# Reviewing a nanobody against a GIY-YIG domain-containing protein

A loop phenylalanine stands out on this face of the target, a GIY-YIG domain-containing protein. It shares the site with several lysines, an arginine and a hydrophobic patch of valine and isoleucine.

Target sequence: MKPGFIYIVTNKNNTALYIGVTSKLPTRILEHKKKKFKNSFTAKYNLDKLVYWESIQDIGDAIGREKQLKGGSRQKKLDLINSINPDWNDLYESILSVMDL

Starting nanobody: QLQLVETGGGLVKPGGSLRLSCVVSGFTITDYVMAWVRQAPGKELEWVSSIYPDDGDAYYEDSVKGRFTISTDNAKNTLYLQMSSLKPEDTAVYYCARSSDPYLLNVKEIDHWGQGTQVTVSS

Folding the sequences together gives this model.
């Protein structure tokens, strides 16, 4: 099974939220920070701060989870972020440490 | 002028294999996330698979996982879908597609697709 991650990125002011899914979390977050895809929503609105992520054993289930969160309320996303990251710190450096990068 | 041209469809028996190709012109596939989507008769478009051509990271809809393999030849600006263990429910028109949002894996984020190629899986 290919592992998957869902994640939430936001802007500096914590006003816009974007849900993503990937099997390569550190790579995708670096792409957000470098604006690799210049026409993307996240590049246009400077959404490059990682404020939430969760590991899911199978990437197919991660895709399902992402769809569920995207269809849910903003408050549900805020509750998830606050449950693990109440200070809204950028979690990028912590995932590099956890994933031995 | 953006063009995505699919080939390789056809009629195949259950359990058979096909390889779809998509030759892209007008943009460089490594600047985007590329996808295959399909539409079965009378059904809505369904996302099948996506790939980041730059690093080869690929994603699959559950029903095709382990049977389909998406890949690219970046030098030829070409996207592939290797299909094996084909089932009657795989019968559809398959479209090569470019994602408007590279971090979302769904049909609503497709901004360009080709004419499609018919795949028919029948006894």
């Amino acid at each position: 099974m290919k592992p998957g991650f869902i994640y939430i990125v936001t802007n500096k002011n914590n006003t816009a939220l974007y849900i993503g899914v990937t099997s390569k979390l550190p790579t995708r977050i670096l792409e957000h920070k470098k604006k690799k895809f210049k026409n993307s929503f996240t590049a246009k609105y400077n959404l490059d701060k990682l404020v939430y992520w969760e590991s899911i054993q199978d990437i197919g289930d991660a895709i399902g989870r992402e769809k569920q969160l995207k269809g849910g309320s903003r408050q549900k996303k805020l509750d998830l972020i606050n449950s693990i990251n109440p200070d809204w710190n950028d979690l990028y450096e912590s995932i590099l440490s956890v994933m031995d990068l | 002028q953006l063009q995505l041209v699919e080939t390789g469809g056809g009629l195949v028996k259950p359990g058979g294999s096909l390889r779809l190709s998509c030759v892209v012109s007008g943009f460089t596939i490594t600047d985007y996330v590329m996808a295959w989507v399909r539409q079965a008769p009378g059904k809505e478009l369904e996302w099948v698979s996506s790939i980041y051509p730059d690093d080869g990271d690929a994603y699959y809809e559950d029903s095709v996982k382990g049977r389909f393999t998406i890949s690219t030849d970046n030098a030829k600006n070409t996207l592939y879908l290797q299909m094996s263990s084909l089932k009657p429910e795989d019968t559809a028109v398959y479209y090569c597609a470019r994602s408007s949002d590279p971090y979302l894996l769904n049909v609503k984020e497709i901004d360009h697709w080709g004419q499609g190629t018919q795949v028919t899986v029948s006894s």

All structures and binding effects here are computed estimates that experiments would have to confirm. Numbering runs sequentially along each chain, not by an antibody scheme. Each variant makes swaps in the current lead, initially the starting nanobody, and replaces it only by ranking higher.

## 1. Position 57

The first variant puts serine in place of Asp57, a CDR2 residue that forms salt bridges with target Lys2 and Arg28, hydrogen-bonds to Ser23 and rests against Lys24. It ranks lower. No reliable pose emerges, but neutral serine probably cannot replace the charge pairing.

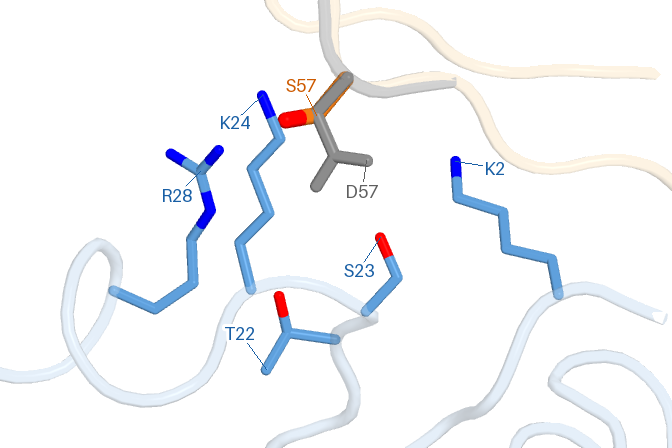
Serine (orange) in place of Asp57 (gray), overlaid on the earlier pose, with target Lys2, Ser23, Lys24 and Arg28 (blue). In every panel, a dashed line is a polar contact in that particular model; the discussion ignores those that don't recur across predictions.

## 2. Positions 58, 104 and 106

Glutamine goes in place of both Ala58 and Asn106, and isoleucine in place of Leu104. The Ala58 backbone hydrogen-bonds to target Lys2, Leu104 lies against target Tyr18 and Lys70, and Asn106 grazes that lysine. The combination is predicted to impair binding. Without a dependable pose, no single swap can be blamed.

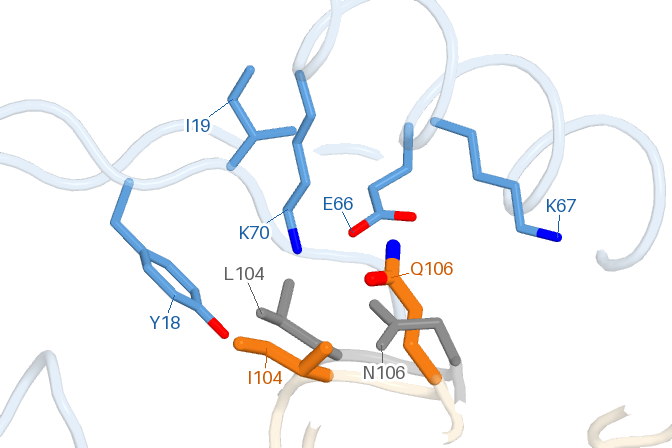
Isoleucine in place of Leu104 and glutamine in place of Asn106, with target Tyr18 and Lys70.

## 3. Positions 52, 58 and 59

This variant has glutamine in place of Tyr52, aspartate in place of Ala58 and threonine in place of Tyr59. On the target, Tyr52 contacts Arg28 and Phe37, Ala58 bonds to Lys2, and Tyr59 meets Thr22, Ser23 and Ile59. It is inferior by the score. Its placement is uncertain, though removing two rings plausibly costs packing.

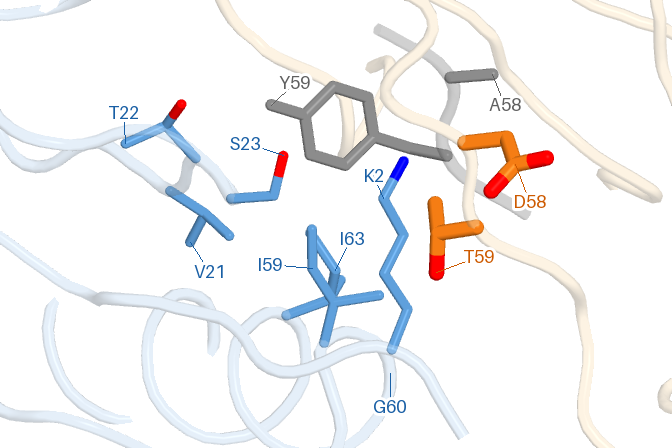
Threonine in place of Tyr59 and aspartate in place of Ala58, with target Lys2, Thr22 and Ile59.

## 4. Position 105

Phenylalanine goes in place of Leu105, which sits in CDR3 against target Val21 and Ile63. The swap is predicted to improve binding, and this variant becomes the current lead. The ring keeps both partners and probably covers their hydrophobic surface more fully.

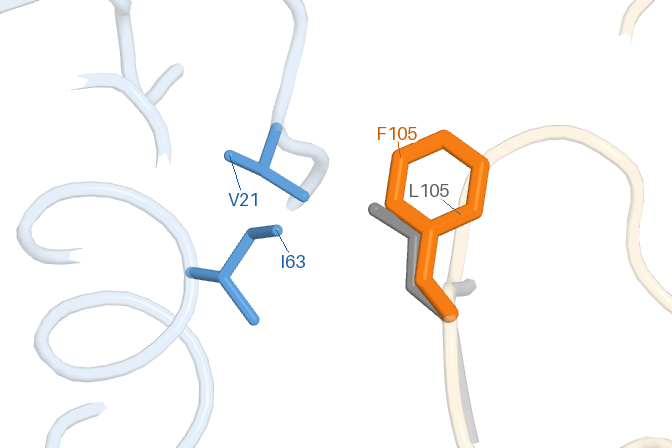
Phenylalanine in place of Leu105, with target Val21 and Ile63.

## 5. Position 102

Alanine stands in place of Pro102, a CDR3 residue nestled against target Phe37 and Ser40. The variant ranks far lower and has no trustworthy pose. Proline restricts the backbone, which may matter while its present loop neighbours are in place.

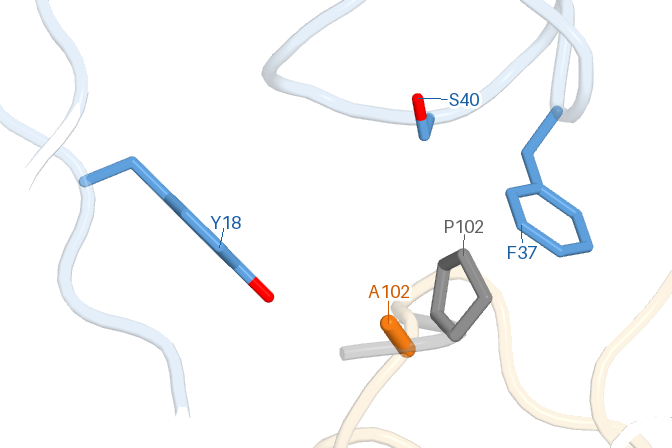
Alanine in place of Pro102, with target Tyr18, Phe37 and Ser40.

## 6. Position 103

Here CDR3 has aspartate in place of Tyr103, which touches target Tyr18, Arg28, His32 and Phe37 and hydrogen-bonds to Glu31. The modelled interface deteriorates sharply. The pose is unresolved, but a carboxylate is probably costly among aromatic rings and near the target's acidic Glu31.

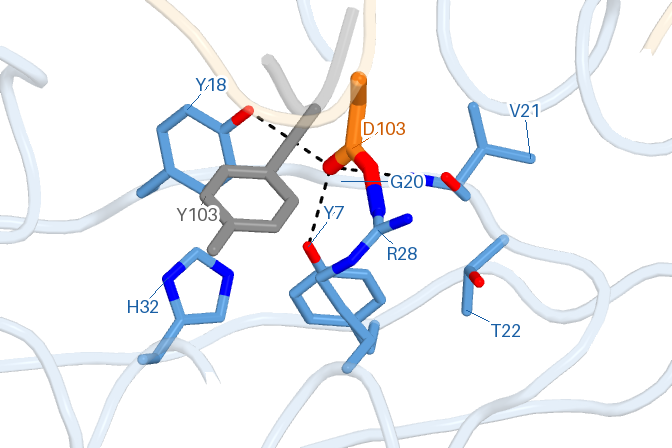
Aspartate in place of Tyr103, with target Tyr18, Arg28 and His32.

## 7. Position 109

Leucine goes in place of Glu109, a CDR3 residue salt-bridged to target Lys70 in the current lead. This ranks lower. Leucine finds no steady partner, and the binder's Pro102 and Tyr103 lose touch with target Ser40 and Phe37 respectively, suggesting a disturbance that spreads along the loop.

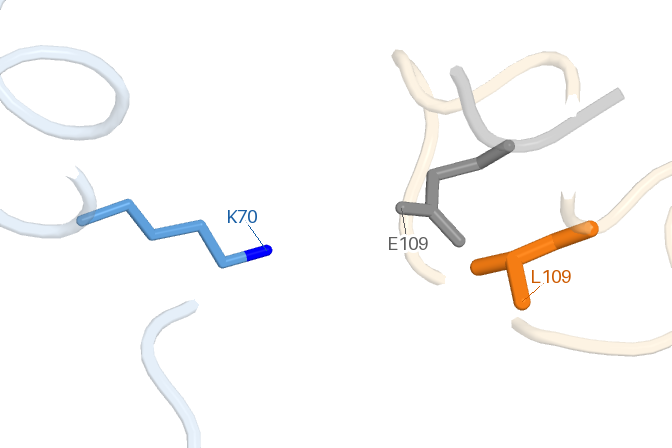
Leucine in place of Glu109, with target Lys70.

## 8. Positions 54, 57 and 105

The swaps are glycine in place of both Asp54 and Asp57, and tyrosine in place of Phe105. On the target, Asp54 pairs with Lys36, Asp57 pairs with Lys2 and Arg28, and Phe105 covers Val21 and Ile63. The result is far inferior by the score, with no settled pose. Lost salt bridges, a looser CDR2 and a hydroxyl on the hydrophobic patch could each contribute.

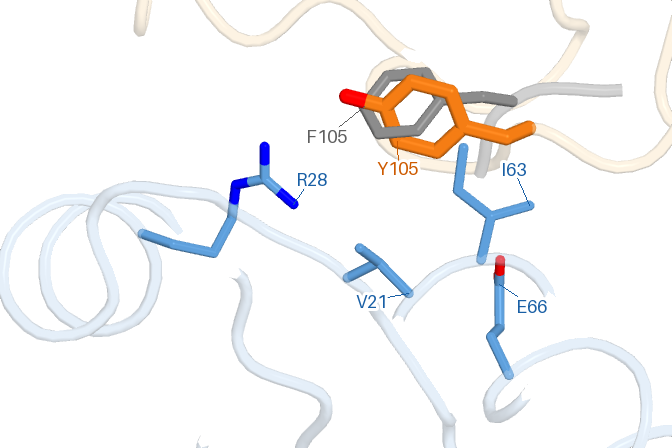
Tyrosine in place of Phe105, with target Val21, Arg28, Ile63 and Glu66.

## 9. Position 31

CDR1 takes proline in place of Asp31, which only brushes target Phe37. This is predicted to impair binding severely. So faint a contact does not explain the drop, and no reliable pose is available; proline may distort the loop.

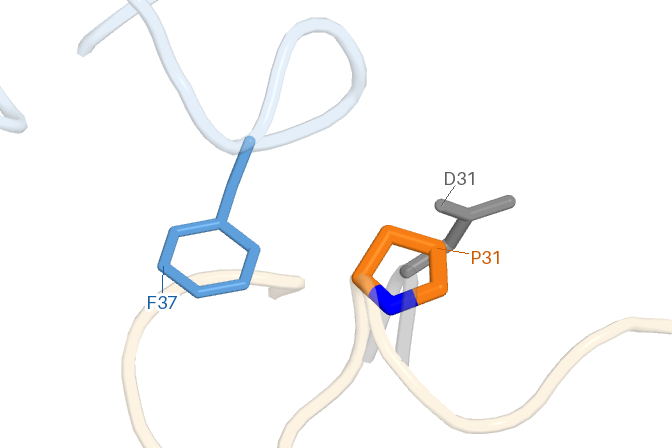
Proline in place of Asp31, overlaid on the earlier pose, with target Phe37.

## 10. Positions 55, 102 and 103

This variant carries glutamate in place of Asp55, leucine in place of Pro102 and asparagine in place of Tyr103. Asp55 pairs with target Lys24 and Arg28, close to Glu31, while both CDR3 residues contact target Phe37 and its surroundings. It ranks much lower and cannot be placed with confidence. Altered charge geometry or lost CDR3 packing could be responsible.

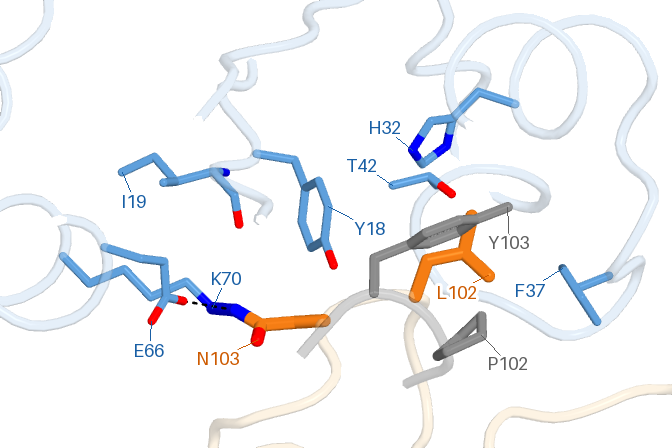
Asparagine in place of Tyr103 and leucine in place of Pro102, with target Tyr18, His32 and Phe37.

## 11. Position 32

Arginine goes in place of Tyr32, a CDR1 residue in light contact with target Phe37 and Asn39. The modelled interface deteriorates greatly, leaving no clear pose. Added positive charge may suit this lysine-rich site poorly, or the tyrosine may support the binder's own loops.

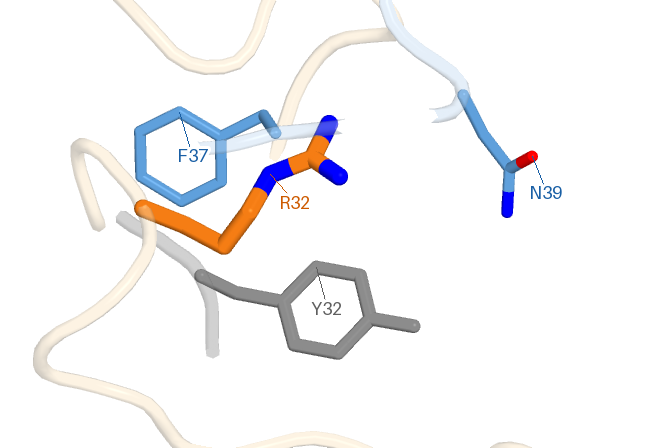
Arginine in place of Tyr32, with target Phe37 and Asn39.

## 12. Position 102

With tyrosine in place of Pro102, a larger ring replaces the one touching target Phe37 and Ser40. The variant is inferior by the score. Tyrosine reaches target Arg28, Glu31, His32 and Phe37, hydrogen-bonding to the backbone of Glu31 and His32. However, the pose shifts, parting binder Asp55 from target Lys24 and binder Tyr103 from target Tyr18. Those losses may outweigh the gains.

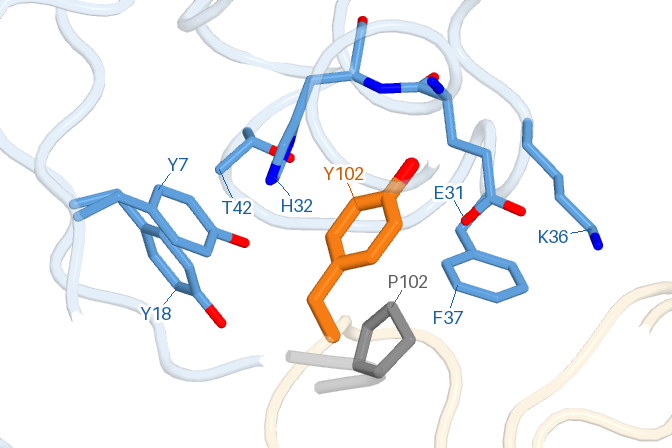
Tyrosine in place of Pro102, with target Glu31, His32 and Phe37.

## 13. Position 54

CDR2 receives glutamine in place of Asp54, which lies against target Lys36 in a salt bridge. The swap is predicted to impair binding substantially. No dependable pose results, but the outcome suggests that a short, negative side chain matters here.

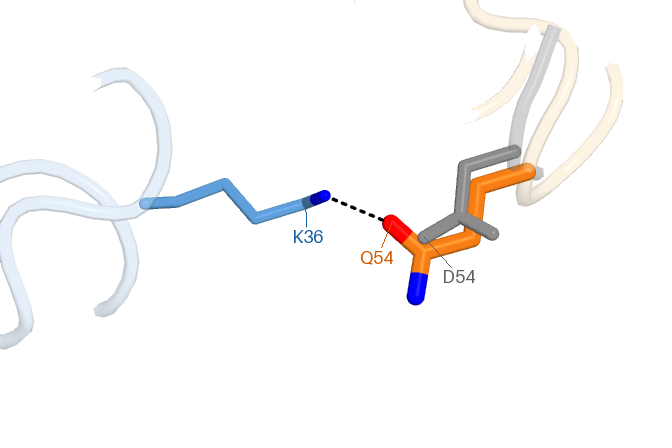
Glutamine in place of Asp54, with target Lys36.

## 14. Positions 102, 103 and 104

Alanine goes in place of both Pro102 and Tyr103, and phenylalanine in place of Leu104. On the target, Pro102 meets Phe37 and Ser40, Tyr103 sits among Tyr18, Arg28, Glu31, His32 and Phe37, and Leu104 now touches Glu66 and Lys70. The variant ranks higher and becomes the current lead.

Ala102 retains target Phe37, Ala103 skims target Tyr18, and Phe104 has no stable contact. In CDR1, Thr30 gains a backbone hydrogen bond to target Lys36, and Val33 settles against target Phe37. A slimmer CDR3 may let CDR1 approach. No swap earns the credit alone, and since Ala102 by itself ranks far lower, its effect appears to depend on its neighbours.

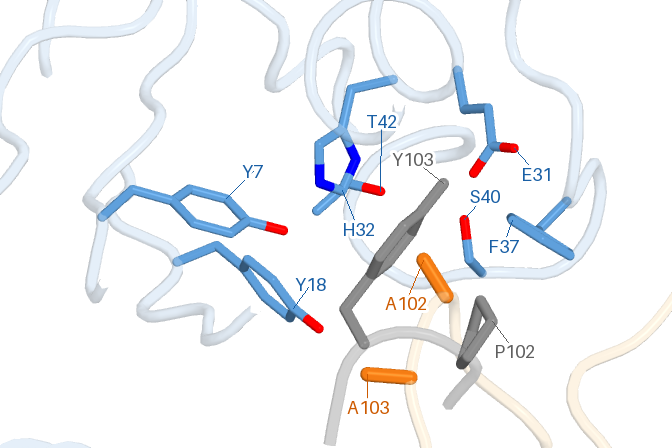
Alanine in place of both Tyr103 and Pro102, with target Tyr18, His32 and Phe37.

## 15. Position 110

Alanine stands in place of Ile110, a CDR3 residue with no lasting target contact. Superior by the score, this variant becomes the current lead. Alanine makes no steady contact either, while binder Asp57 and Tyr59 each lose a hydrogen bond to target Ser23, and binder Asp101 leaves target Tyr18. The contacts do not explain the gain.

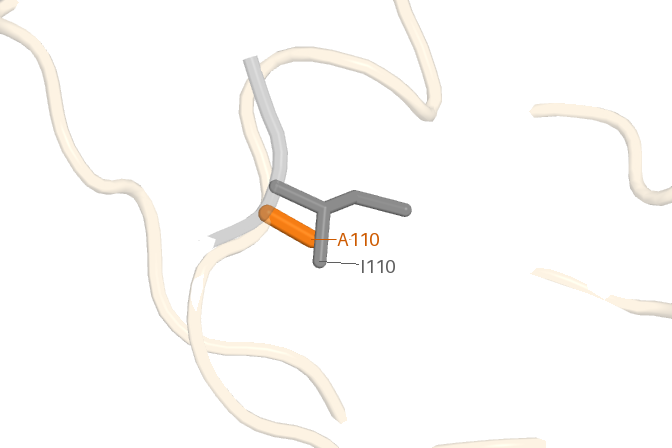
Alanine in place of Ile110, with no target residue near enough to draw.

## 16. Position 101

CDR3 takes tryptophan in place of Asp101, which touches target Ser40 and hydrogen-bonds to the backbone of Phe41. It ranks far lower. The indole lies against target Tyr18 and Phe41, and binder Tyr59 regains a bond to target Ser23, but these apparently cannot compensate for the lost backbone hydrogen bond or the added bulk.

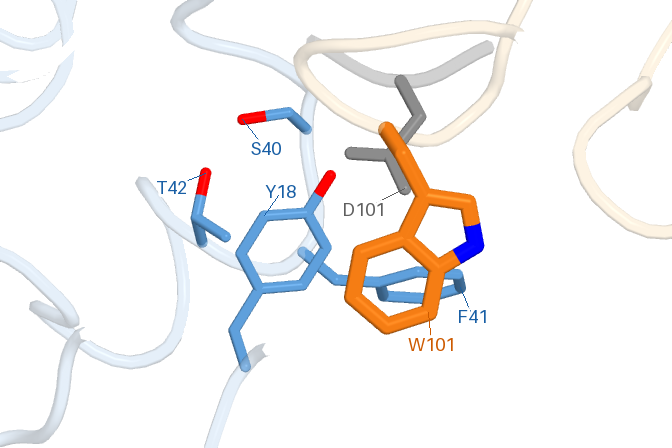
Tryptophan in place of Asp101, with target Tyr18, Ser40 and Phe41.

## 17. Positions 30, 52 and 102

This variant combines serine in place of Thr30, aspartate in place of Tyr52 and glycine in place of Ala102. Thr30 bonds through its backbone to target Lys36, Tyr52 contacts target Arg28 and Phe37, and Ala102 also meets Phe37. The modelled interface deteriorates markedly. The pose is uncertain, but reduced packing around that phenylalanine is a plausible cause.

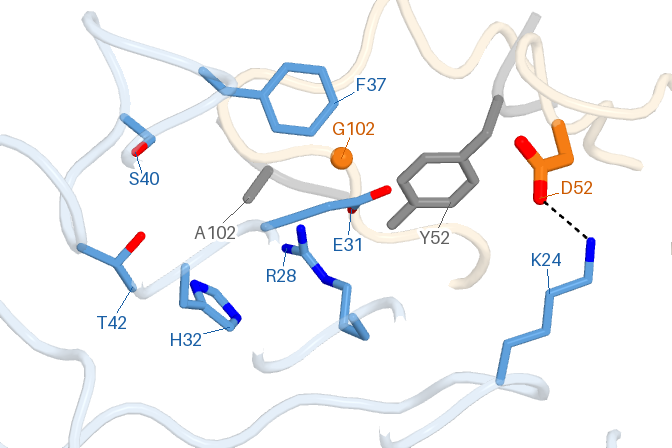
Glycine in place of Ala102 and aspartate in place of Tyr52, with target Arg28, Glu31 and Phe37.

## 18. Position 52

Phenylalanine in place of Tyr52 removes just the hydroxyl from the ring lying against target Arg28 and Phe37. This is predicted to impair binding. The ring keeps both partners, and the binder even regains hydrogen bonds to target Ser23 and a salt bridge to Lys70, so the contacts leave the preference for tyrosine unexplained.

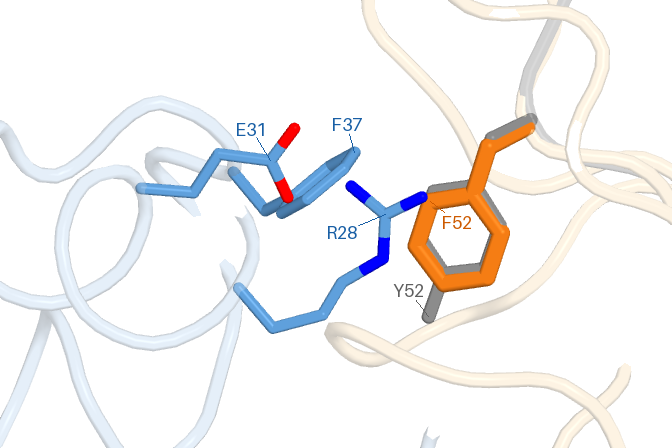
Phenylalanine in place of Tyr52, with target Arg28, Glu31 and Phe37.

## 19. Positions 33, 52 and 102

Phenylalanine goes in place of Val33, asparagine in place of Tyr52 and glycine in place of Ala102. All three old residues touch target Phe37, and Tyr52 also meets target Arg28. The variant is much inferior by the score and lacks a credible pose. Together the swaps probably spoil the fit around the target's ring.

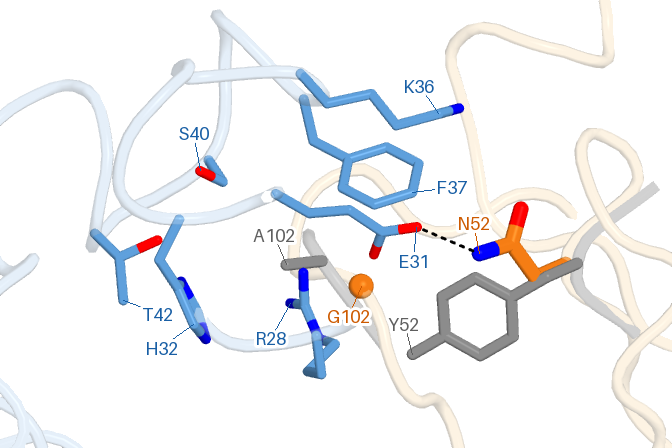
Asparagine in place of Tyr52 and glycine in place of Ala102, with target Arg28 and Phe37.

## The resulting design and what the target wants

The best design is variant 14 plus the swap added in variant 15, so it carries Ala102, Ala103, Phe104, Phe105 and Ala110. It ranks far higher than the starting nanobody, and its interface is predicted with moderate confidence.

Final sequence: QLQLVETGGGLVKPGGSLRLSCVVSGFTITDYVMAWVRQAPGKELEWVSSIYPDDGDAYYEDSVKGRFTISTDNAKNTLYLQMSSLKPEDTAVYYCARSSDAAFFNVKEADHWGQGTQVTVSS

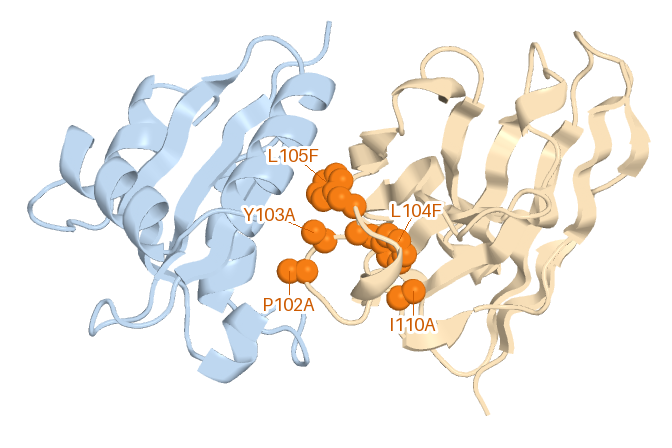
The final complex, with the target pale blue, the binder pale orange and side chains that differ from the start as orange spheres.

The predictions favor an acidic CDR2 facing the target's basic residues: Asp54 against Lys36, Asp55 against Lys24 and Arg28, and Asp57 against Lys2 and Arg28. Single swaps support this at positions 54 and 57. Binder Tyr59 also contacts target Thr22 and Ile59, and framework Lys65 pairs with target Asp58, though neither is tested alone.

They also favor surrounding target Phe37 with the binder's Val33, Tyr52 and Ala102, with tyrosine preferred over phenylalanine at 52. In CDR3, the preferred residues are phenylalanine at 105, over target Val21 and Ile63, and aspartate at 101, beside the backbone of target Phe41. Alanines at 102 and 103 are favored as a set with Phe104, and alanine at 110 helps for reasons unknown.

The predictions argue against neutralizing the CDR2 acids, removing the ring at 52, or placing a bulky aromatic at 101 or 102. Aspartate at 103, leucine at 109, proline at 31 and arginine at 32 are also disfavored. Extra contacts alone are a poor guide, since several variants gain them and still rank lower.